# Editing a minibinder against a Terrisporobacter helix-turn-helix regulator

How does a small protein hold on to a greasy surface bordered by charges? That is the problem posed by this site on a helix-turn-helix transcriptional regulator from Terrisporobacter. Its helices present leucines, phenylalanines and tyrosines alongside lysines and acidic residues, so a binder has to cover hydrocarbon without stranding a charge away from water.

The target sequence is MRIDLKEIRTSIGYSQEALSAQSNVSVTNIYIIENYKKLVKKETLDSVLKHLGVEMSYDEYRYAVNDKSVEHLGEYKELYKNKISKLKTKVEKKLQEAEDLLKNEKYEESLKIYLLFCNIFEHDSSYLLTCAFLYKKSGRYLKSINCCNKVLNNDKNNIEAQKIKKRSLALLKELNLQTKDKIKSYIIKDLLENHKINELKVYISEVKSEIYLCVPILKSNN

The 66-residue starting binder is MSFSFFSPSFPEYFRLKVSNQIDDAEDRFIDGDYGDGSSDAIRLFDAFLKIVFDDDDDDDDFFARD

The predicted pose of the binder on its target:
């Protein structure tokens, strides 16, 4: 089952020290590799195998190192099953929490839970659409649009992604307009409160010019 | 009650999809598919472990009576 690396080394006539010098790998690591004691770096293994003329993939090596533990494999599988069972229970609790939050229209809190799964489901259209919807409901319109774009990149005709994107773009535009209006109101209020009448007249004139220039002008584009 | 746009079946769909991913990784380990896409199964378990916190087995419990 395992390749007998020690027998191959001795058949070529190498001491461990000679192989160490040729491979630039420590004698300690050569002992570890020959006896399958534990995993070493792929580069270290490959250097030793090259000088022995042995073909072995890193996966074959990893399997051989683990094979000495075959008698304990049953215990390892049982421990792993227990960890998986506990994981399933905890994940189900998180999902139930997210669902309850959705029922109570607590979209931001529900979104936080669903986002924990993004590394696993980042390419799932139903997941992305749900995140896009929840981002929109949470006022995070740009992120909603980004999720929609991911869906549309793979399914250009996805009607739900188009609808959410259209709505999120409209809400983003409305938010930007409200923000600009608030800034203008603050400037006018500040100038008034500080009795800066000349500056206020200039600013109002600039705002009026800006309003006039926002009137659509029909032009031919070439 | 269903949400306006939100698919009424998404929570049920997602719960099933998550469960299937965990079960698939478990089946790969149980069936001895150990040396193949083992890095993918390990990545899936690591991702799910990051979703849940520490193992509850180390919880000392608050059973001390005063």
């Amino acid at each position: 089952m395992r390749i007998d690396l020690k027998e191959i080394r001795t058949s070529i006539g190498y001491s461990q020290e000679a192989l160490s010098a040729q491979s630039n790998v420590s004698v300690t690591n050569i002992y570890i590799i020959e006896n399958y004691k534990k995993l070493v770096k792929k580069e270290t293994l490959d250097s030793v195998l090259k000088h022995l003329g042995v073909e072995m993939s890193y996966d074959e090596y990893r399997y051989a190192v683990n094979d000495k533990s075959v008698e304990h494999l049953g215990e390892y599988k049982e421990l792993y099953k227990n960890k998986i069972s506990k994981l399933k229970t905890k994940v189900e609790k998180k999902l139930q929490e997210a669902e309850d939050l959705l029922k109570n229209e607590k979209y931001e809190e529900s979104l936080k839970i669903y986002l924990l799964f993004c590394n696993i489901f980042e390419h799932d259209s139903s997941y992305l659409l749900t995140c896009a919807f929840l981002y929109k409901k949470s006022g995070r319109y740009l992120k909603s649009i980004n999720c929609c774009n991911k869906v549309l990149n793979n399914d250009k005709n996805n009607i739900e992604a188009q609808k959410i994107k259209k709505r999120s773009l409209a809400l983003l535009k409305e938010l930007n307009l409200q923000t600009k209006d608030k800034i203008k109101s603050y400037i006018i209020k500040d100038l008034l409160e500080n009795h800066k009448i000349n500056e206020l007249k200039v600013y109002i004139s600039e705002v009026k010019s800006e309003i006039y220039l926002c009137v659509p002008i029909l032009k031919s584009n070439n | 009650m269903s949400f306006s746009f939100f698919s009424p079946s998404f929570p049920e769909y997602f719960r099933l999809k998550v469960s299937n991913q965990i079960d698939d990784a478990e089946d790969r380990f149980i069936d001895g598919d150990y040396g193949d896409g083992s890095s993918d199964a390990i990545r899936l378990f690591d991702a799910f472990l990051k979703i849940v916190f520490d193992d509850d087995d180390d919880d000392d419990d608050f059973f001390a009576r005063d």

Every structure and binding outcome here is computed, and none is measured.

The starting binder lays two helices against the target, with a mixture of nonpolar packing and salt bridges. A script chooses the edits, and each step is made on and compared with the reference, meaning the best design so far.

## F5->L and V18->I

What happens to predicted affinity with F5->L and V18->I? It falls sharply.

In the reference, the binder's loop residue F5 lies against target F133, E160 and I164, while V18, in the first helix, touches target L95, F117 and F121. The variant cannot be placed on the target with confidence. Isoleucine's extra carbon may crowd a snug space, but losing the ring at position 5 could also matter. Neither edit is kept.

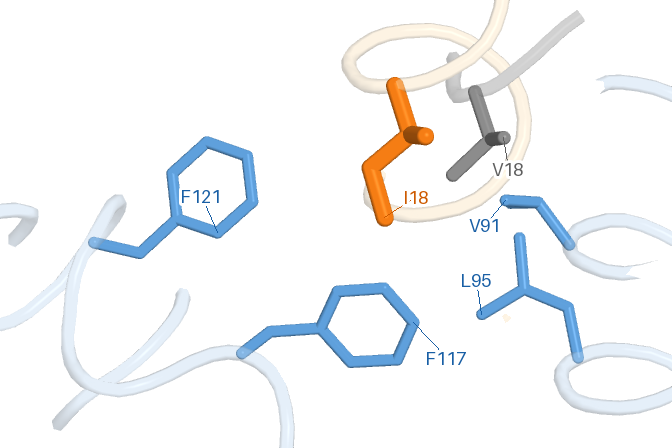
V18->I near target V91, L95, F117 and F121, with the old side chain in gray, the new one in orange and target residues in blue. Throughout, dashed lines are the polar contacts of just the one model drawn; the text counts only contacts that most of the models share.

## F14->M

Is F14->M predicted to enhance affinity, reduce it or leave it alone? It reduces it.

F14, in the binder's first helix, nestles among target L95, Y114, F117, F121 and Y127. With methionine, no reliable pose emerges. A flat, rigid ring probably fills this largely aromatic pocket better than a flexible chain does, even a nonpolar one. F14 stays.

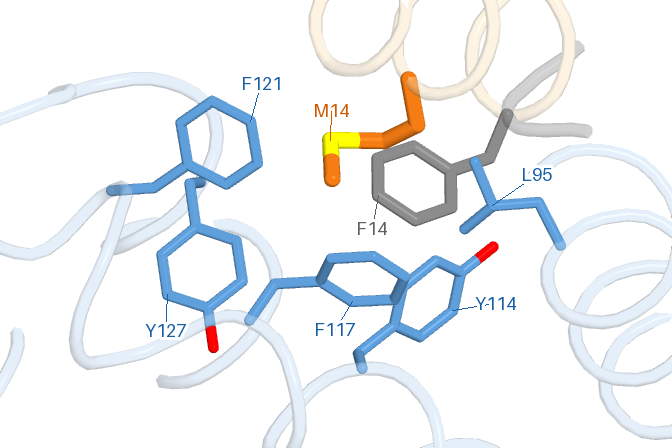
F14->M beside target L95, Y114, F117, F121 and Y127.

## V18->L

Is the V18->L variant a stronger binder than the reference? No, it is predicted to be far weaker.

Valine's packing against target L95, F117 and F121 gives way to an uncertain binding mode. This time position 18 changes alone, so the loss belongs to it. Leucine is just as suited to a greasy surface, but it is longer and branches farther from the backbone, which suggests a problem of fit. The edit is dropped.

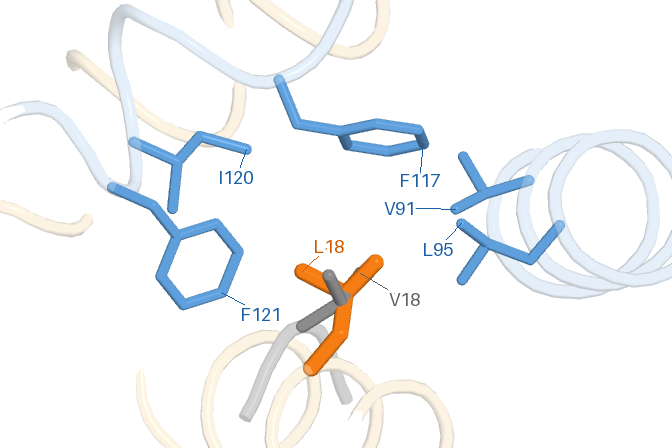
V18->L among target V91, L95, F117, I120 and F121.

## F6->Y, V18->A and D23->F

Do F6->Y, V18->A and D23->F together improve affinity? No, predicted affinity is diminished.

The binder's loop residue F6 rests on target L102, T130 and F133, and D23, in the first helix, forms a salt bridge with target K88. These edits add a hydroxyl to the first, strip the charge from the second and shrink V18. Any of them could hurt, and with no dependable pose we cannot tell which does. All three are discarded.

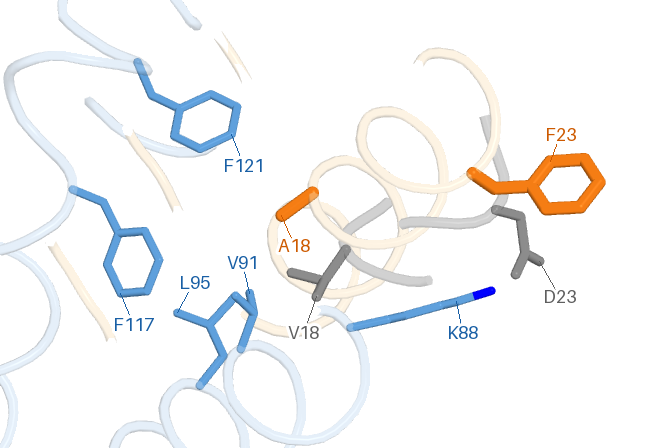
V18->A and D23->F with target K88, V91, L95, F117 and F121.

## F10->P

Would a colleague be right to suspect that F10->P weakens binding? No, the variant is predicted to bind more strongly.

F10, at the start of the binder's first helix, lies against target Y114, S126, Y127 and T130. Proline touches target L129 instead, and the binder shifts. Binder S19 gains a hydrogen bond to target E92, and binder F48 reaches target F121. Meanwhile, binder R15 loses its hydrogen bond to target Q96, and binder K17 comes off target F121.

Proline is well tolerated in a helix's first turn, where its missing backbone hydrogen costs little. It may steady the helix start, or removing the bulky ring may let the binder settle better. This variant becomes the reference.

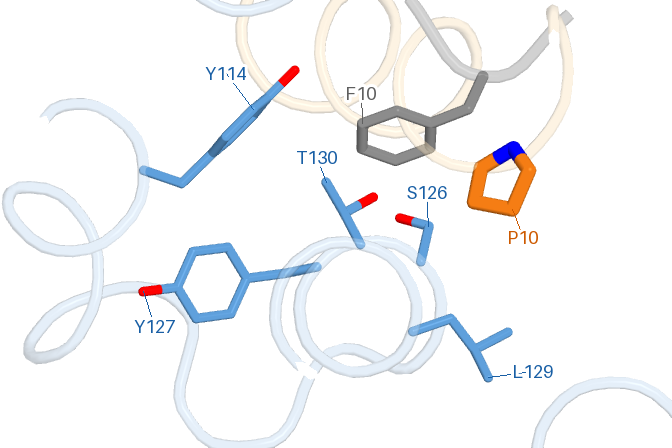
F10->P near target Y114, S126, Y127, L129 and T130.

## I22->V

How does predicted affinity respond to I22->V? It drops steeply.

I22, in the binder's first helix, spans target K88 and V91. Valine, one carbon shorter, still touches the lysine but no longer reaches V91, and the pose moves. That carbon appears to complete the nonpolar packing here, so isoleucine is retained.

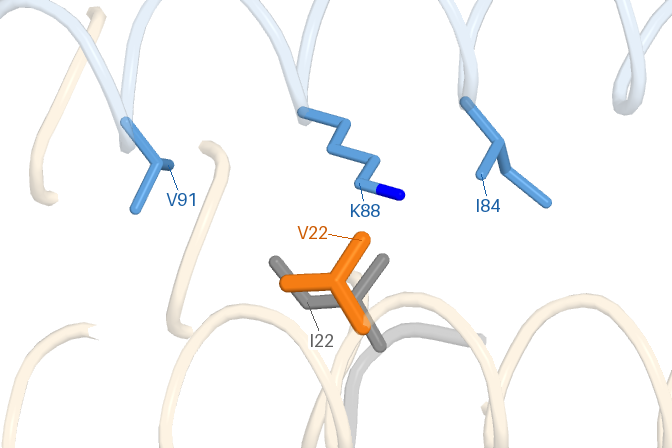
I22->V beside target I84, K88 and V91.

## V18->H, S39->T and F63->E

Do V18->H, S39->T and F63->E help, hurt or make no difference? They hurt predicted affinity badly.

Binder S39, in the second helix, and F63, in the tail, have no consistent target contacts in the reference. V18 now sits against target L95 and F121. The variant has no trustworthy pose, and a bulky, polar histidine in that greasy spot is the likeliest cause, though it is not tested alone. The reference is unchanged.

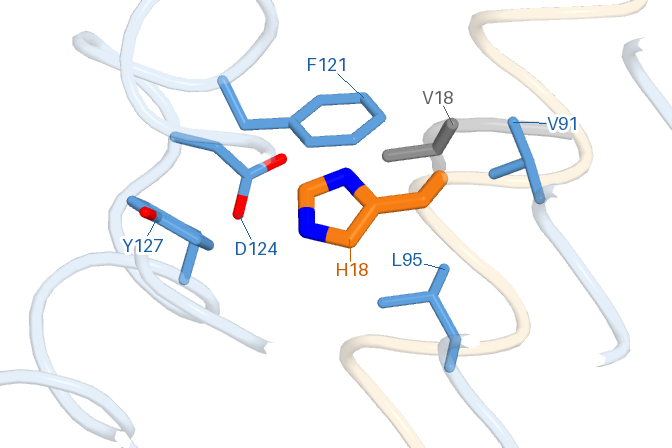
V18->H with target V91, L95, F121, D124 and Y127.

## F3->H and R65->E

Do F3->H and R65->E make a stronger binder? No, the prediction is weaker.

Both sit in the binder's terminal loops. F3 only grazes target F133, and histidine loses even that, while position 65 has no lasting contact with either charge. The pose shifts, and binder I30 gains a backbone hydrogen bond to target K77. These contacts do not explain the decline, and both edits are set aside.

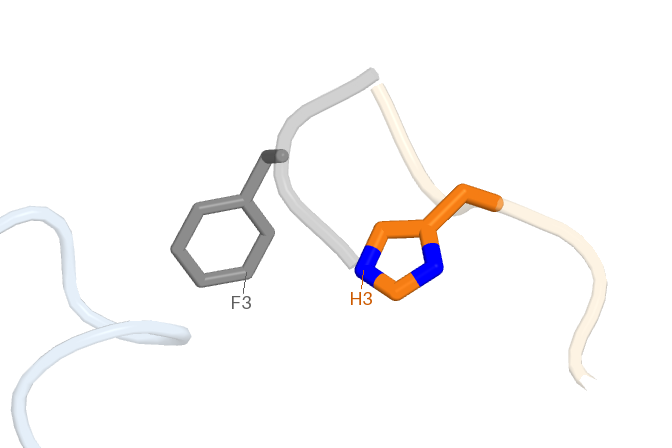
F3->H, with the old binder laid onto the new pose and no target residue close enough to draw.

## F3->I and F48->Y

Is affinity enhanced by F3->I and F48->Y? No, it is predicted to be comparable.

F48, in the binder's second helix, covers target L87, V91, F117, I120 and F121. Tyrosine keeps all those neighbours, so there seems to be room for its hydroxyl. Isoleucine at position 3 gives up the faint touch on target F133. As the pose adjusts, binder F29 adds packing and a backbone hydrogen bond with target K77, and binder Y34 meets target L73. With no net gain, the reference stands.

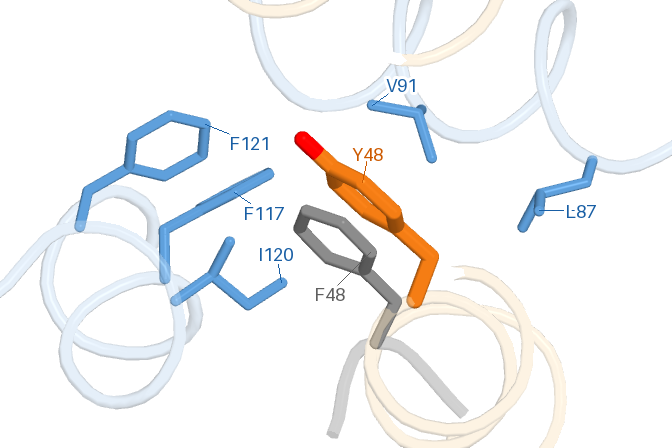
F48->Y against target L87, V91, F117, I120 and F121.

## F5->Y, E12->G and V18->L

Is it fair to suspect that F5->Y, E12->G and V18->L make a poorer binder? Yes, predicted binding is much poorer.

Binder F5 no longer holds a steady contact in the reference, and E12 merely brushes target E99. The variant yields no convincing pose. Glycine may loosen the first helix, but the clearest suspect is leucine replacing V18 against target L95 and F121, since that edit was already damaging alone. None is carried forward.

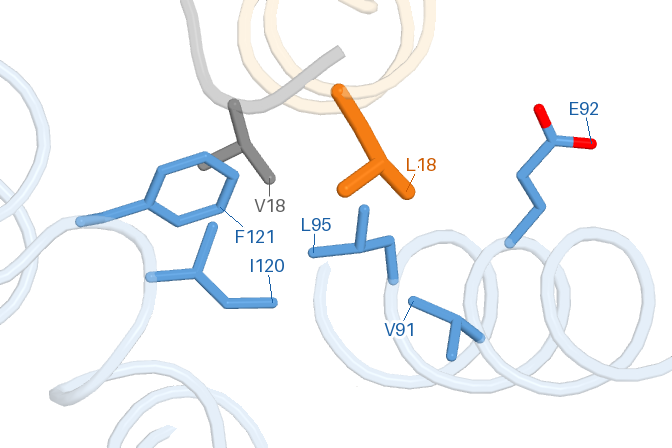
V18->L near target V91, E92, L95, I120 and F121.

## F14->R and I51->M

Which way does predicted affinity move with F14->R and I51->M? It goes down, by a wide margin.

Binder F14 still occupies its aromatic pocket, now also touching target S126, and I51, in the second helix, leans on target L116 and F117. The variant's placement is unresolved. Arginine would bring a charge into mostly nonpolar surroundings, and like methionine at position 14 it lacks the ring. I51->M may add to the loss. Both are rejected.

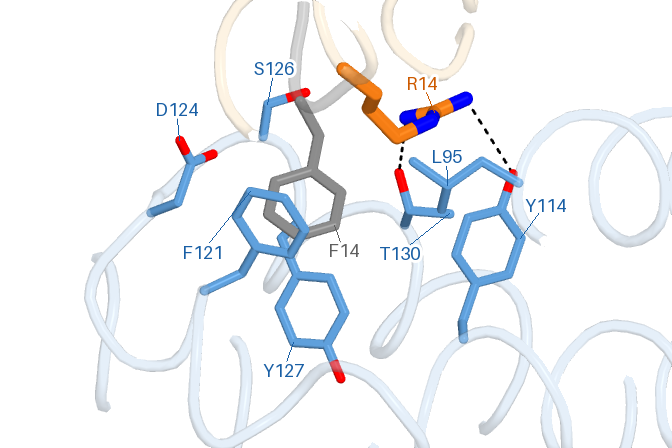
F14->R among target L95, Y114, F121, D124, S126, Y127 and T130.

## D59->T and D66->V

Are the binder edits D59->T and D66->V favorable, unfavorable or neutral? They are favorable for predicted affinity.

Both lie in the binder's tail, and neither position holds a steady target contact before or after. The pose shifts, but direct contacts offer no explanation. Removing two negative charges from an aspartate-rich tail might reduce repulsion within it or change how it lies. The pair goes into the new reference together.

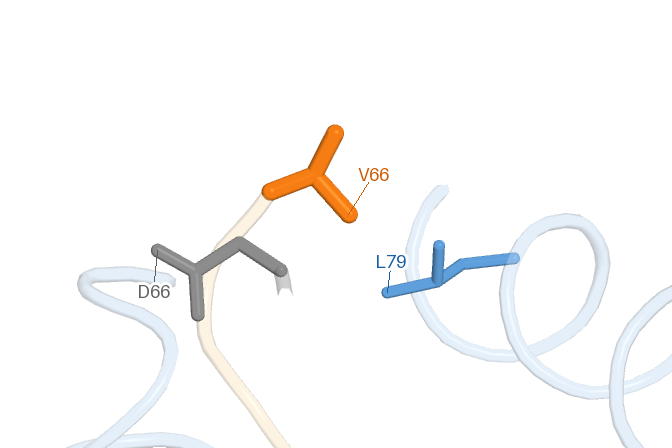
D66->V near target L79, with the old binder laid onto the new pose.

## V18->A

Does V18->A give a stronger binder than the reference? No, it is predicted to be much weaker.

Where valine presses on target L95 and F121, alanine only skims those residues and V91. The binder moves: its P10 leaves target S126 and L129, and its P11 leaves target E99. Binder Y13 picks up target D124 and S126, including a hydrogen bond to the aspartate, but that does not compensate.

Both a smaller and a larger side chain have now lost ground as single edits, which suggests a space closely matched to valine. V18 remains.

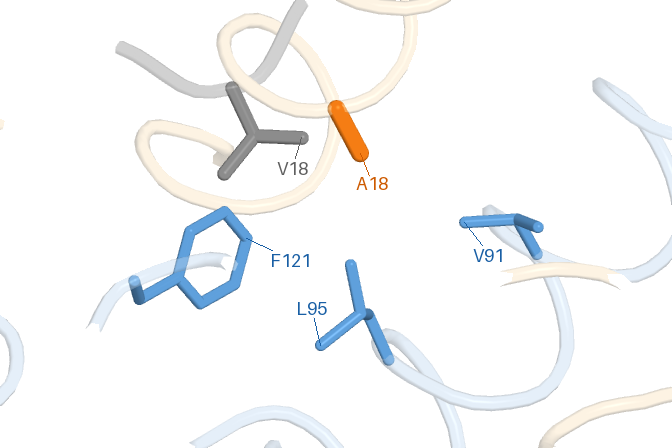
V18->A beside target V91, L95 and F121.

## F48->L, A64->Q and R65->L

Does the variant with F48->L, A64->Q and R65->L show enhanced affinity? No, the prediction is about level.

Leucine at binder position 48 still covers target L87, V91, F117 and I120, but falls short of F121, which binder Q21 also loses. In the binder's tail, previously uninvolved positions now make glancing contacts, Q64 with target K83 and L65 with target Y80. Binder E12 comes near the like-charged target E99.

Position 48 seems to accept a large nonpolar side chain without a ring, though gains and losses could be cancelling. The edits are not adopted.

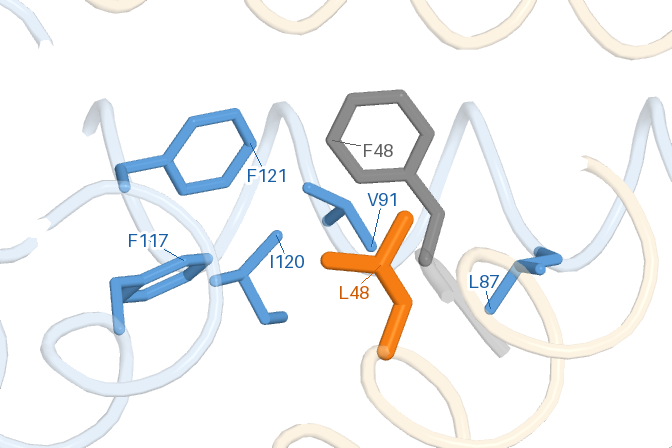
F48->L against target L87, V91, F117, I120 and F121.

## F62->Y and F63->Y

Would a skeptic be right that the binder edits F62->Y and F63->Y weaken binding? Yes, according to the prediction.

In the reference's tail, F62 rests on target Y80, K83 and L87, and F63 on target Y80. Neither tyrosine keeps a steady contact. In the shifted pose, binder D23 packs against target K88 and binder Y34 hydrogen-bonds to target K77, while binder I30 loses K77. The added hydroxyls may make the rings costlier to bury, although either edit could be responsible. Both phenylalanines stay.

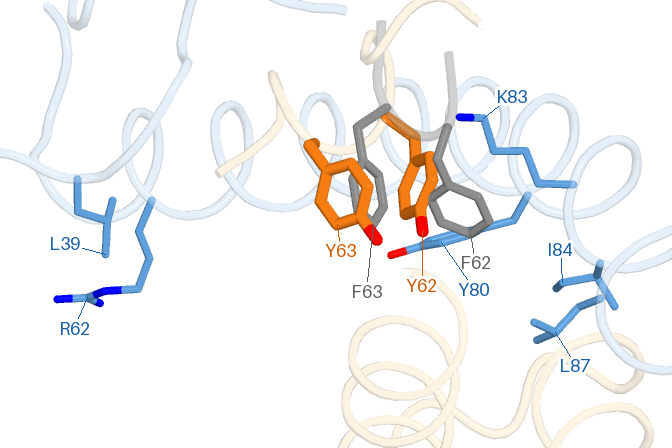
F62->Y and F63->Y near target L39, R62, Y80, K83, I84 and L87.

## S2->T, D33->P and S38->R

What do S2->T, D33->P and S38->R do to predicted affinity? They raise it.

Binder S38, in the second helix, has no regular partner, but arginine reaches target M1 and forms a salt bridge with target E60. The pose shifts, bringing binder I42 onto target Y63 and pairing binder R43 with target D59. In the binder's loops, T2 loses serine's slight contact with target F133, and position 33 stays clear of the target.

A long, positive side chain suits this acidic patch and plausibly drives the gain, though proline could also help by stiffening the loop between the helices. All three edits are kept.

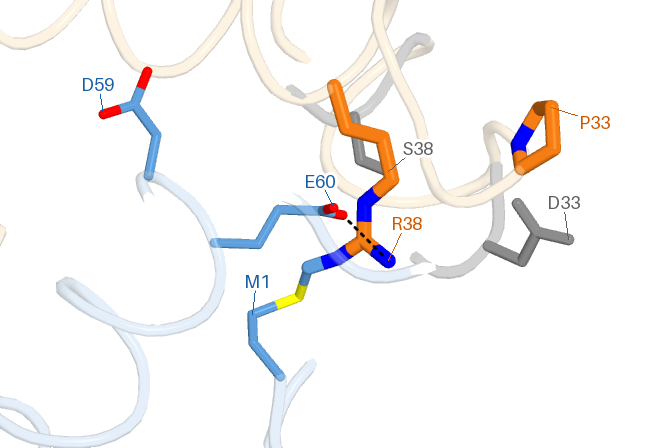
S38->R and D33->P with target M1, D59 and E60.

## The resulting design

The best design carries S2->T, F10->P, D33->P, S38->R, D59->T and D66->V. It is predicted to bind far better than the start, with a confidently modelled interface.

Its sequence is MTFSFFSPSPPEYFRLKVSNQIDDAEDRFIDGPYGDGRSDAIRLFDAFLKIVFDDDDDTDDFFARV

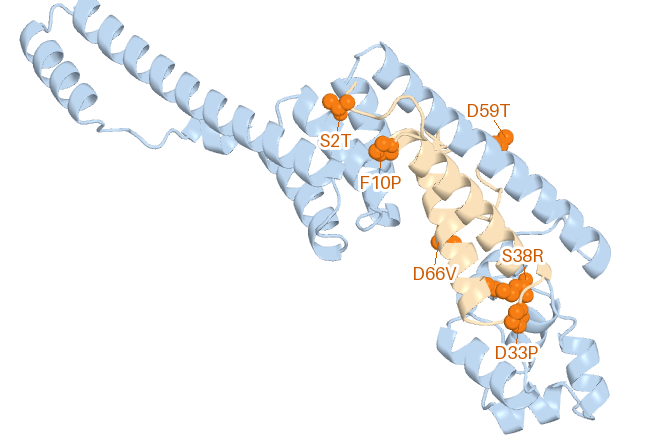
The whole final complex, with the target in pale blue, the binder in pale orange and side chains that differ from the start as orange spheres.

## What this target wants

The predictions favor a closely fitted nonpolar core on the binder's first helix: an aromatic ring at 14 among target Y114, F117, F121 and Y127, valine at 18 against target L95 and F121, and isoleucine at 22 to reach target V91. At the start of that helix, they prefer proline to phenylalanine at 10. On the second helix, position 48 appears more forgiving, with phenylalanine, tyrosine and leucine all found in comparable designs.

Around that core, the best model pairs opposite charges: binder R15, K17, R38 and R43 with target E99, D124, E60 and D59, and binder D23 and D31 with target K88 and K77. These pairs are not tested individually. The predictions also lean toward a less acidic tail that keeps phenylalanine at 62 and 63, near target K83 and Y80.

Above all, they argue against resizing binder V18, shortening I22, removing the ring at 14 or bringing polar side chains into that core, where even one carbon can carry a large predicted cost.